Biochemist: Let's begin with the two sequences.
The target, a TipAS antibiotic-recognition domain-containing protein from Bacillota: MNDTAMEAQSFNEDMVHFLQEGLSVNTPQVLDRVKEHLSFLESKGHPSTPQDFLNQTEFFITDDYHRNMLEQQQVGYSYYLNKVASNYLSNQ
The starting binder, an 88-residue minibinder: NSEKRAKLKMNSLIIFAAAAVISLIKQGKIEVKDDILYFKEDGKVVAKMTIEEFPEEFKKRYPDVFTDEDKKDFEKLLKSMIKKLKKN

Predicted starting complex, target first:
Amino acid sequence: MNDTAMEAQSFNEDMVHFLQEGLSVNTPQVLDRVKEHLSFLESKGHPSTPQDFLNQTEFFITDDYHRNMLEQQQVGYSYYLNKVASNYLSNQ
Amino acid sequence: NSEKRAKLKMNSLIIFAAAAVISLIKQGKIEVKDDILYFKEDGKVVAKMTIEEFPEEFKKRYPDVFTDEDKKDFEKLLKSMIKKLKKN
Repeated sequence: MNDTAMEAQSFNEDMVHFLQEGLSVNTPQVLDRVKEHLSFLESKGHPSTPQDFLNQTEFFITDDYHRNMLEQQQVGYSYYLNKVASNYLSNQ
Repeated sequence: NSEKRAKLKMNSLIIFAAAAVISLIKQGKIEVKDDILYFKEDGKVVAKMTIEEFPEEFKKRYPDVFTDEDKKDFEKLLKSMIKKLKKN
């Protein structure tokens, strides 16, 4: 199994869990998990800047296919993830 | 929009979509039988597609950047992750 796909699965599960617990998008634990995700991608030769990540989450909201896949995991997740990405970029 | 799509890495989109499918299977929101993905809402099947058809929906959305090789890689990734999930 691709290590990057396994980490992406873990990242999604962690972010969905944070949303389900009601953690705000500015919670240090939430933002630290984003940092960990982006650091992992860099370590695998697929660097993603905070701006790249924000762009990805904006695409997830506008593209019905991806938006629905995120929303099926948890209602509100696609918008939560986008707000997390925005706040992460703002804190850099 | 096309400017934002130009900044996306296709392999990242494929990886996130595969991860989402696995998460939905673990939640019981997708059921897999005979290489068919059954999408469920409130316990009812509302859509179905084969593992081969799922990457093809990607091609329809990203025709300029999603190649036939990307489609084959996506199918292989999905099958591999689903097989690993069933062993555990």
Where do they meet?

Structural biologist: Mostly along the binder's first helix. Its Phe16 lies against the target's Phe11, Asn12 and Phe60, its Ala19 against Ala8 and Gln9, and its Leu24 against Gln72 and Gln73. Lys26 forms a salt bridge with the target's Glu13. The binder's second helix adds Phe54, Glu57, Phe58 and Arg61 around the target's Tyr65, with Arg61 also paired to Asp63. The third helix contributes less. All of this, structures and verdicts on binding alike, is computed; no experiment stands behind it.

Biochemist: Take K26N/E57F, one substitution on each of the first two helices. How does it change binding?

Structural biologist: It is predicted to erode binding, so the start remains the running best. Lys26 pairs with the target's Glu13, and Glu57 rests on its Tyr65. The variant has no reliable modelled placement, so its new contacts can't be read. Asparagine has no charge to offer Glu13, which may contribute, but the two substitutions can't be separated.

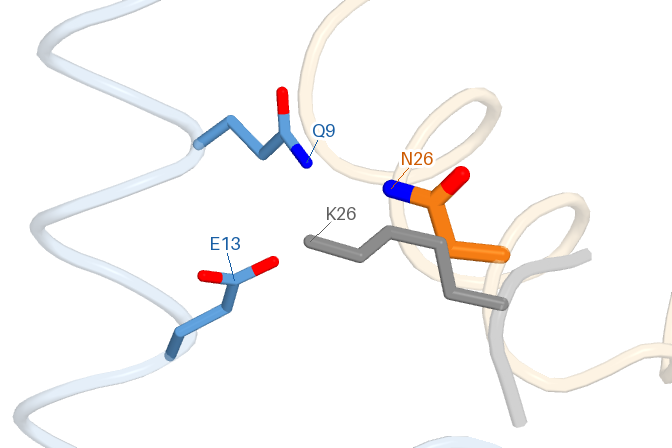
K26N, with the old side chain in gray, the new one in orange and the target's Gln9 and Glu13 in blue. These views use one predicted model apiece and draw its polar contacts as dashes; the discussion ignores those that don't recur across predictions.

Biochemist: F16I, in the first helix: tighter, looser or the same?

Structural biologist: Looser, by prediction, and the start stays. Phe16 packs against the target's Phe11, Asn12 and Phe60. Isoleucine is greasy but not aromatic, and losing the ring probably costs contact with those phenylalanines. The variant's own pose is too uncertain to show what replaces it.

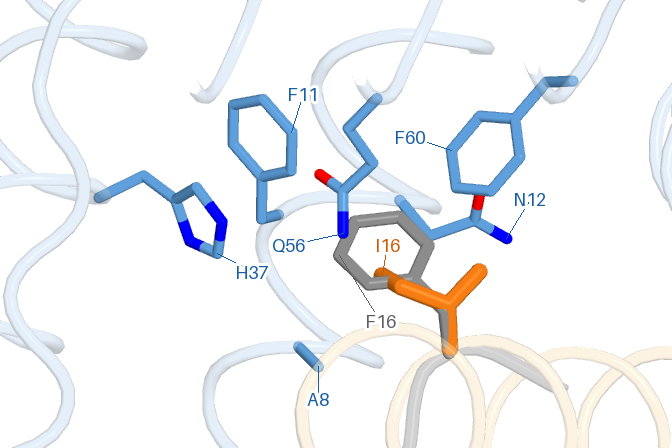
F16I beside the target's Phe11, Asn12 and Phe60.

Biochemist: And F16L, at the same position? Is it expected to enhance affinity or reduce it?

Structural biologist: Expected to reduce it; the start is kept again. Leucine, like isoleucine, lacks the aromatic ring, so the same inference holds against the target's Phe11 and Phe60. Here too the modelled pose is unreliable.

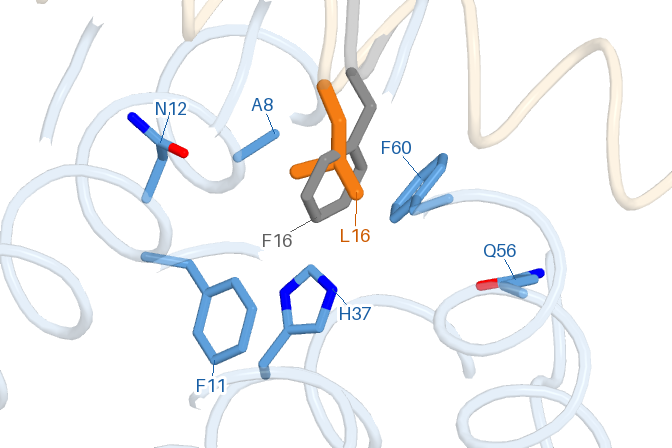
F16L beside the target's Phe11, Asn12 and Phe60.

Biochemist: Now four at once, S12G/F16A/F58I/F74N. Is this variant expected to bind less well than the running best?

Structural biologist: Yes, it is predicted to bind much less well, and the variant is dropped. Ser12 hydrogen-bonds to the target's Gln56, Phe16 fills its usual place, and Phe58 packs on Tyr65 and His66; Phe74 has no steady target contact. Shrinking Phe16 to alanine removes much greasy surface, a likely part of the loss, but the blame can't be divided among the four.

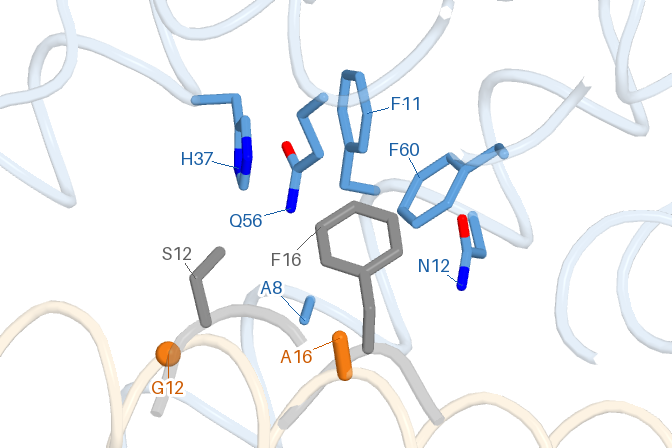
S12G and F16A, laid onto the earlier design's pose, near the target's Gln56, Phe11 and Phe60.

Biochemist: L8M, near the start of the first helix. What does it do to binding?

Structural biologist: It is predicted to leave binding about as it was, and the start is retained. Leu8 has no steady contact with the target, and Met8 only grazes His46. Swapping one greasy side chain for another at the edge plausibly changes little.

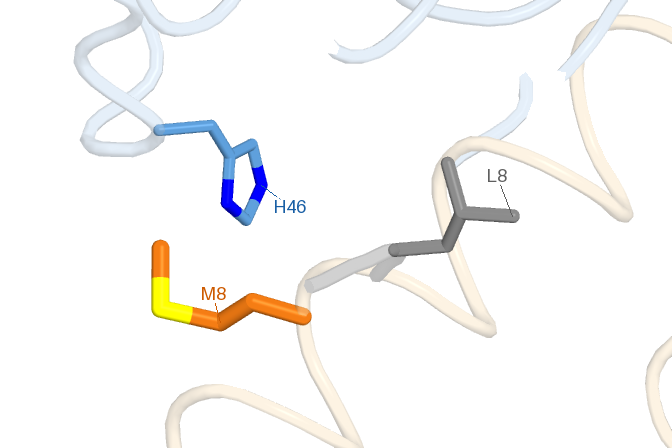
L8M near the target's His46, with the old binder laid onto the new pose.

Biochemist: L24T, further along that helix. Your verdict?

Structural biologist: Looser, as modelled, so the start holds. Leu24 lies against the target's Gln72 and Gln73. Threonine is smaller and more polar, and probably covers them less well, though the variant's placement is not dependable.

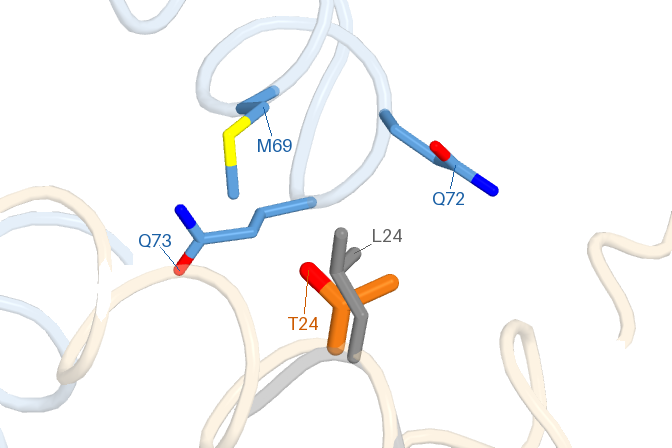
L24T near the target's Met69, Gln72 and Gln73.

Biochemist: A17T/F54V, joining the first and second helices. Enhancing or reducing?

Structural biologist: Expected to be strongly enhancing, and it becomes the running best. Ala17 touches only the target's Met69; Thr17 packs on Met69 and Tyr65 and hydrogen-bonds to His66. Phe54 packs on Tyr65 and Met69, while Val54 makes only slight contact with Tyr65. Elsewhere, the binder's Ile15 gains His46 and Leu77 gains Asn2. Threonine's added hydroxyl is a plausible source of the gain, but the pair was never split.

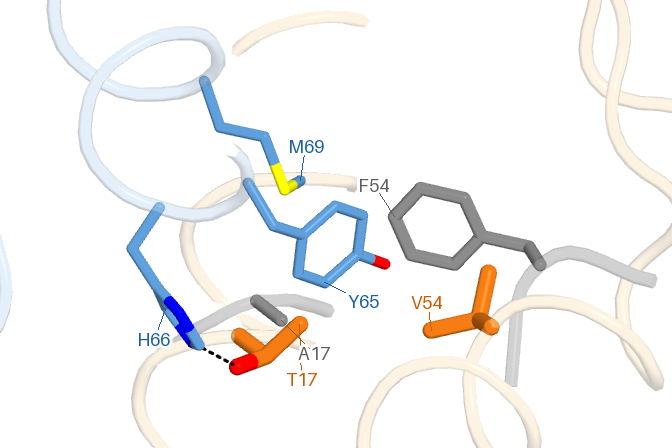
A17T and F54V around the target's Tyr65, His66 and Met69.

Biochemist: On that new background, E41M/R61Q. Is it expected to bind less well?

Structural biologist: Yes, it is predicted to bind far less well, and the A17T/F54V design stays. Glu41 scarcely meets the target's Gln72. Arg61 carries more: a salt bridge to Asp63 and packing on Tyr65. Glutamine is neutral and can't keep that charge pairing, a likely factor, though E41M came along and the new pose is unclear.

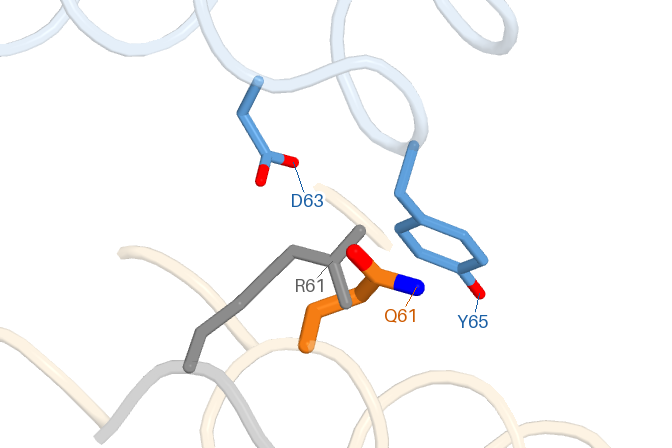
R61Q near the target's Asp63 and Tyr65.

Biochemist: A18G/A20H/Y62L/L77V touches several parts of the binder. How does binding change?

Structural biologist: It is predicted to fall sharply, so the running best is unchanged. Ala20 packs on the target's Met69, Tyr62 on Phe59, and Leu77 on Met1, Asn2 and Ala5; Ala18 makes no steady contact. Histidine is much bulkier than alanine and may crowd the helix against the target. With four substitutions and no trustworthy pose, that remains a guess.

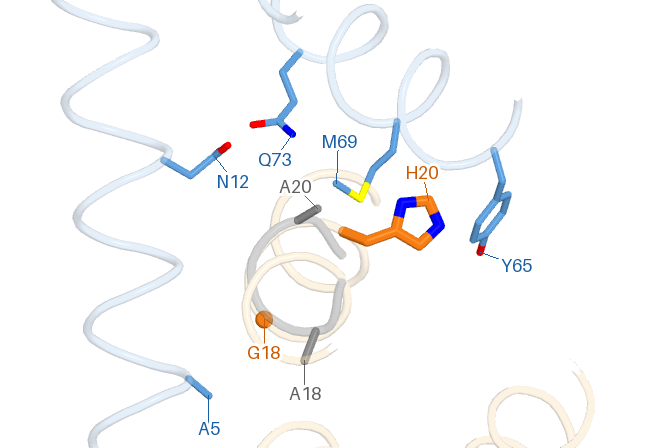
A18G and A20H near the target's Met69 and Gln73.

Biochemist: Back to position 24 with L24M. Tighter, looser or the same?

Structural biologist: Looser, the predictions say, and it isn't carried forward. In the running best Leu24 meets the target's Met69, Gln72 and Gln73; Met24 keeps only Met69. The binder's Leu13 gains Phe60, but Thr17 loses Met69, Ser23 loses Gln73 and Phe58 loses Tyr65. Methionine is just as greasy, so the loss seems to follow from fit rather than polarity.

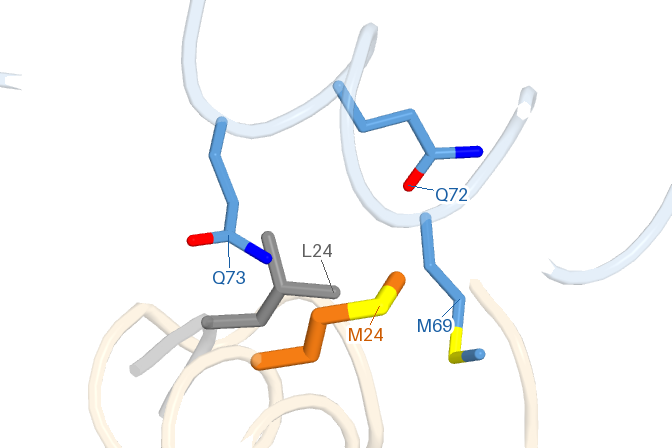
L24M near the target's Met69, Gln72 and Gln73.

Biochemist: M49S, in a strand of the binder. Is it affinity-enhancing or affinity-reducing?

Structural biologist: Expected to be enhancing, and it becomes the running best. Neither Met49 nor Ser49 has a steady contact with the target. Elsewhere Arg61 gains a salt bridge to the target's Asp64, while Phe58 loses Tyr65. The contacts don't show how a change at position 49 brings this about.

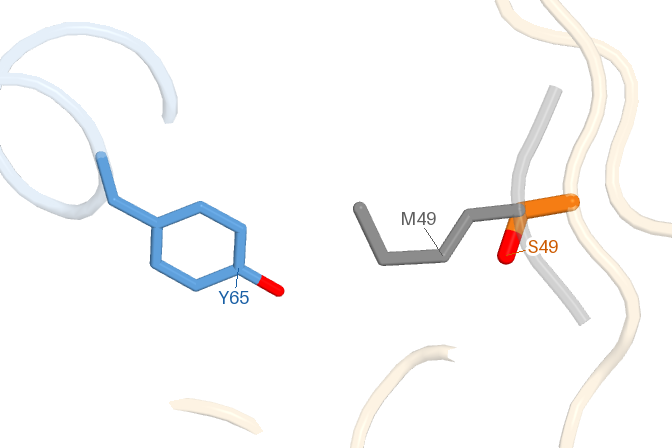
M49S, with the target's Tyr65 drawn.

Biochemist: S12N, on the first helix. Is it expected to bind less well than the running best?

Structural biologist: No, it is predicted to bind better, and Asn12 is carried forward. Ser12 hydrogen-bonds to the target's Gln56. Asn12 gives that up for light touches on His46, Pro47, Ser48 and Gln56. The longer polar side chain may simply reach more of the surface, though these contacts are faint.

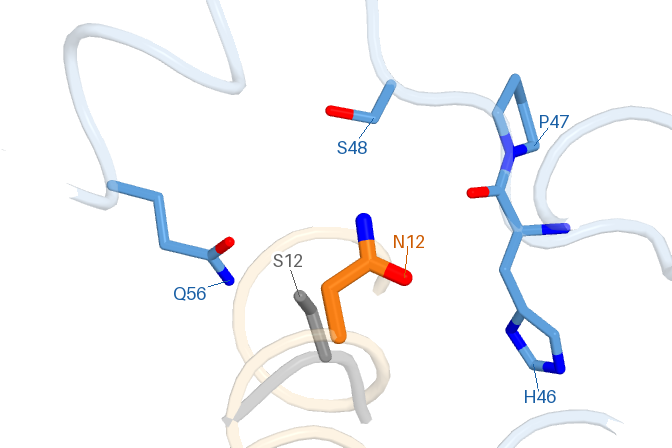
S12N near the target's His46, Pro47, Ser48 and Gln56.

Biochemist: N12S/A19F/K29I/R61M now, with position 12 going back to serine. What happens to binding?

Structural biologist: It is predicted to be badly eroded, and the running best stands. Ala19 sits on the target's Ala8 and Gln9, Lys29's side chain hydrogen-bonds to the backbone of Gln72, and Arg61 pairs with Asp63 and Asp64. Isoleucine and methionine can't replace those two positive charges, which probably hurts. The pose is unreliable, and no single substitution can be singled out.

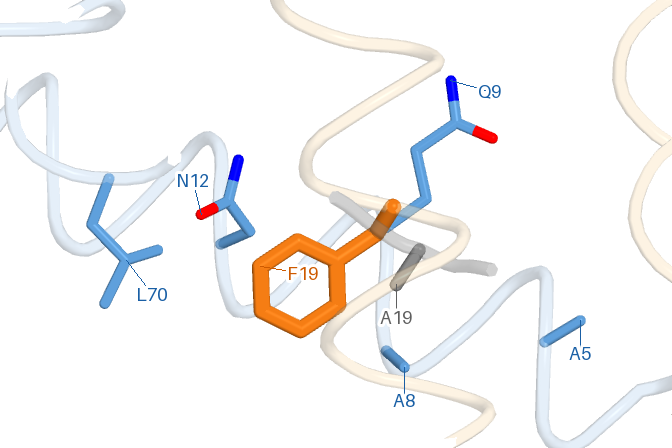
A19F near the target's Ala8, Gln9 and Asn12.

Biochemist: I15A, again on the first helix. Your verdict?

Structural biologist: Looser, by prediction; Ile15 is kept. It packs on the target's Met1, Thr4, Ala5 and His46, whereas Ala15 reaches only Thr4 and Ala5. The smaller side chain likely leaves greasy surface uncovered. The binder also loses Ser23's hydrogen bond to Gln9 and Met81's contact with Met6.

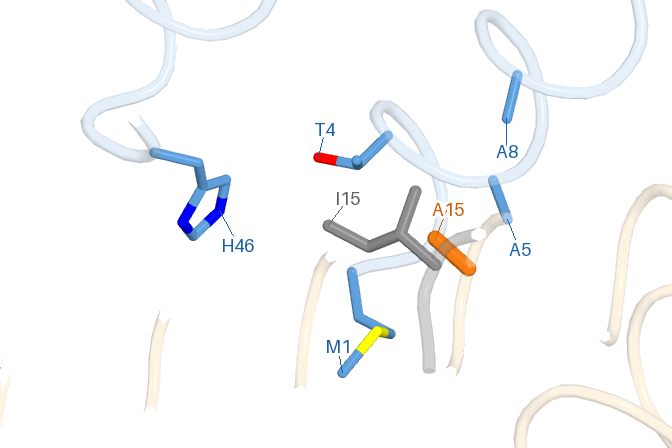
I15A near the target's Met1, Thr4, Ala5 and His46.

Biochemist: E57R puts a positive charge on the second helix. Enhancing or reducing?

Structural biologist: Expected to be reducing, so Glu57 remains. That may surprise, because Arg57 gains a salt bridge to the target's Asp63 and still packs on Tyr65. But the neighbouring Arg61 loses its salt bridge to Asp64 and its packing on Tyr65. Two positive side chains probably compete for the same patch.

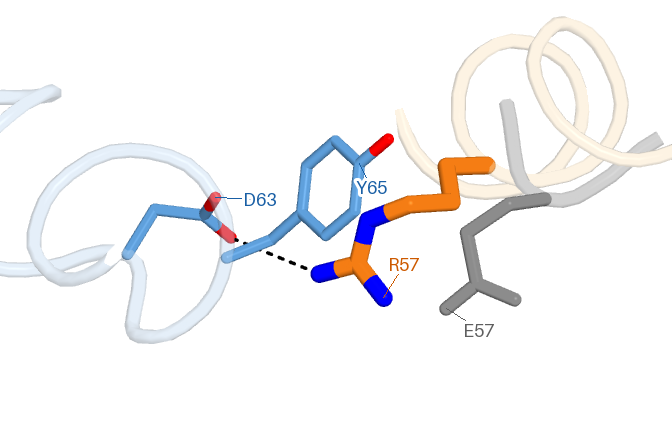
E57R near the target's Asp63 and Tyr65.

Biochemist: A19Q, this time alone. Is it expected to bind less well than the running best?

Structural biologist: Yes, it is predicted to bind much less well, and Ala19 stays. Gln19 keeps the target's Ala8 and Gln9 and adds Asn12, and Phe16 gains His66. Against that, Ile15 loses His46, Gln27 loses its hydrogen bond to the backbone of Gln73, and Ser23 trades Gln9 for Asn12. The bulkier side chain may disturb its neighbours, but the contacts don't fully account for so large a drop.

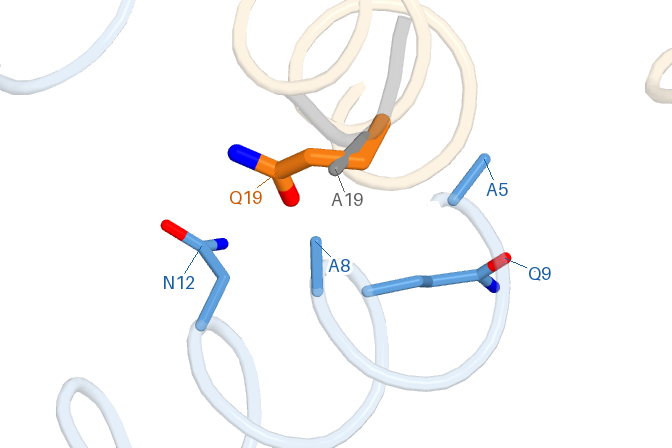
A19Q near the target's Ala8, Gln9 and Asn12.

Biochemist: N12G/S23A/F58I/K84D spans the first, second and third helices. How does it affect binding?

Structural biologist: It is predicted to improve binding, and it becomes the running best. Gly12 keeps only a faint touch on the target's Gln56. Ala23 holds Gln73 but loses the hydrogen bond to Gln9, Ile58 grazes His66, and Asp84 packs on Met1 where Lys84 packed on Met6. Elsewhere Arg5 gains a salt bridge to Asp52, Thr17 packs on His66 and Phe39 on Tyr65, while Leu13 loses His66 and Ile15 loses Ala5 and His46. The new charge pair may help, but credit can't be assigned to any one substitution.

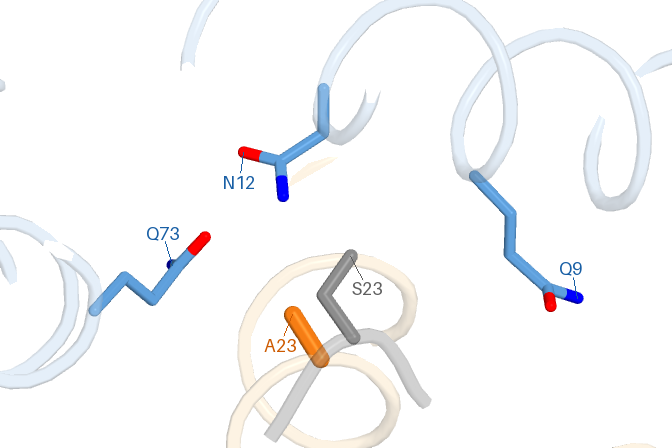
S23A near the target's Gln9, Asn12 and Gln73.

Biochemist: So which design comes out best overall?

Structural biologist: That same variant, predicted to bind far better than the start. It carries S12G/A17T/S23A/M49S/F54V/F58I/K84D.
The final binder: NSEKRAKLKMNGLIIFTAAAVIALIKQGKIEVKDDILYFKEDGKVVAKSTIEEVPEEIKKRYPDVFTDEDKKDFEKLLKSMIKDLKKN

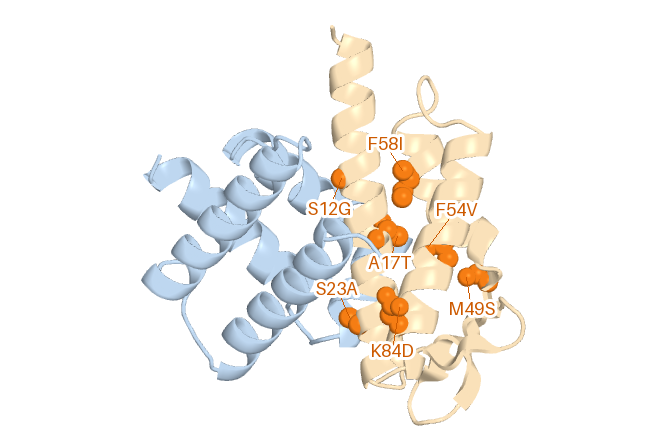
The whole final complex, with the target in pale blue, the binder in pale orange and the side chains that differ from the start as orange spheres.

Biochemist: What, then, does this target want from a binder?

Structural biologist: The predictions favor a first helix that fits closely. Position 16 wants an aromatic side chain against the target's Phe60, since isoleucine and leucine each fare worse there. Position 15 wants a bulky greasy one, and position 24 wants leucine, not threonine or methionine. Position 19 should stay small: glutamine alone is costly, and phenylalanine appears only in a failing group. Threonine at 17 looks promising beside Tyr65 and His66, though it arrived with F54V.

Biochemist: And the charges?

Structural biologist: Keep positive side chains at 26, near the target's Glu13, and at 29 and 61; every variant that removes one is predicted to be worse, though always in company. Avoid adding a second arginine at 57, even though Glu57 sits close to the target's Asp63 with like charge in the final model. Positions 8 and 12 look more forgiving, and 49 accepts serine. Position 58 stays open, because isoleucine appears in both a failing and a successful group.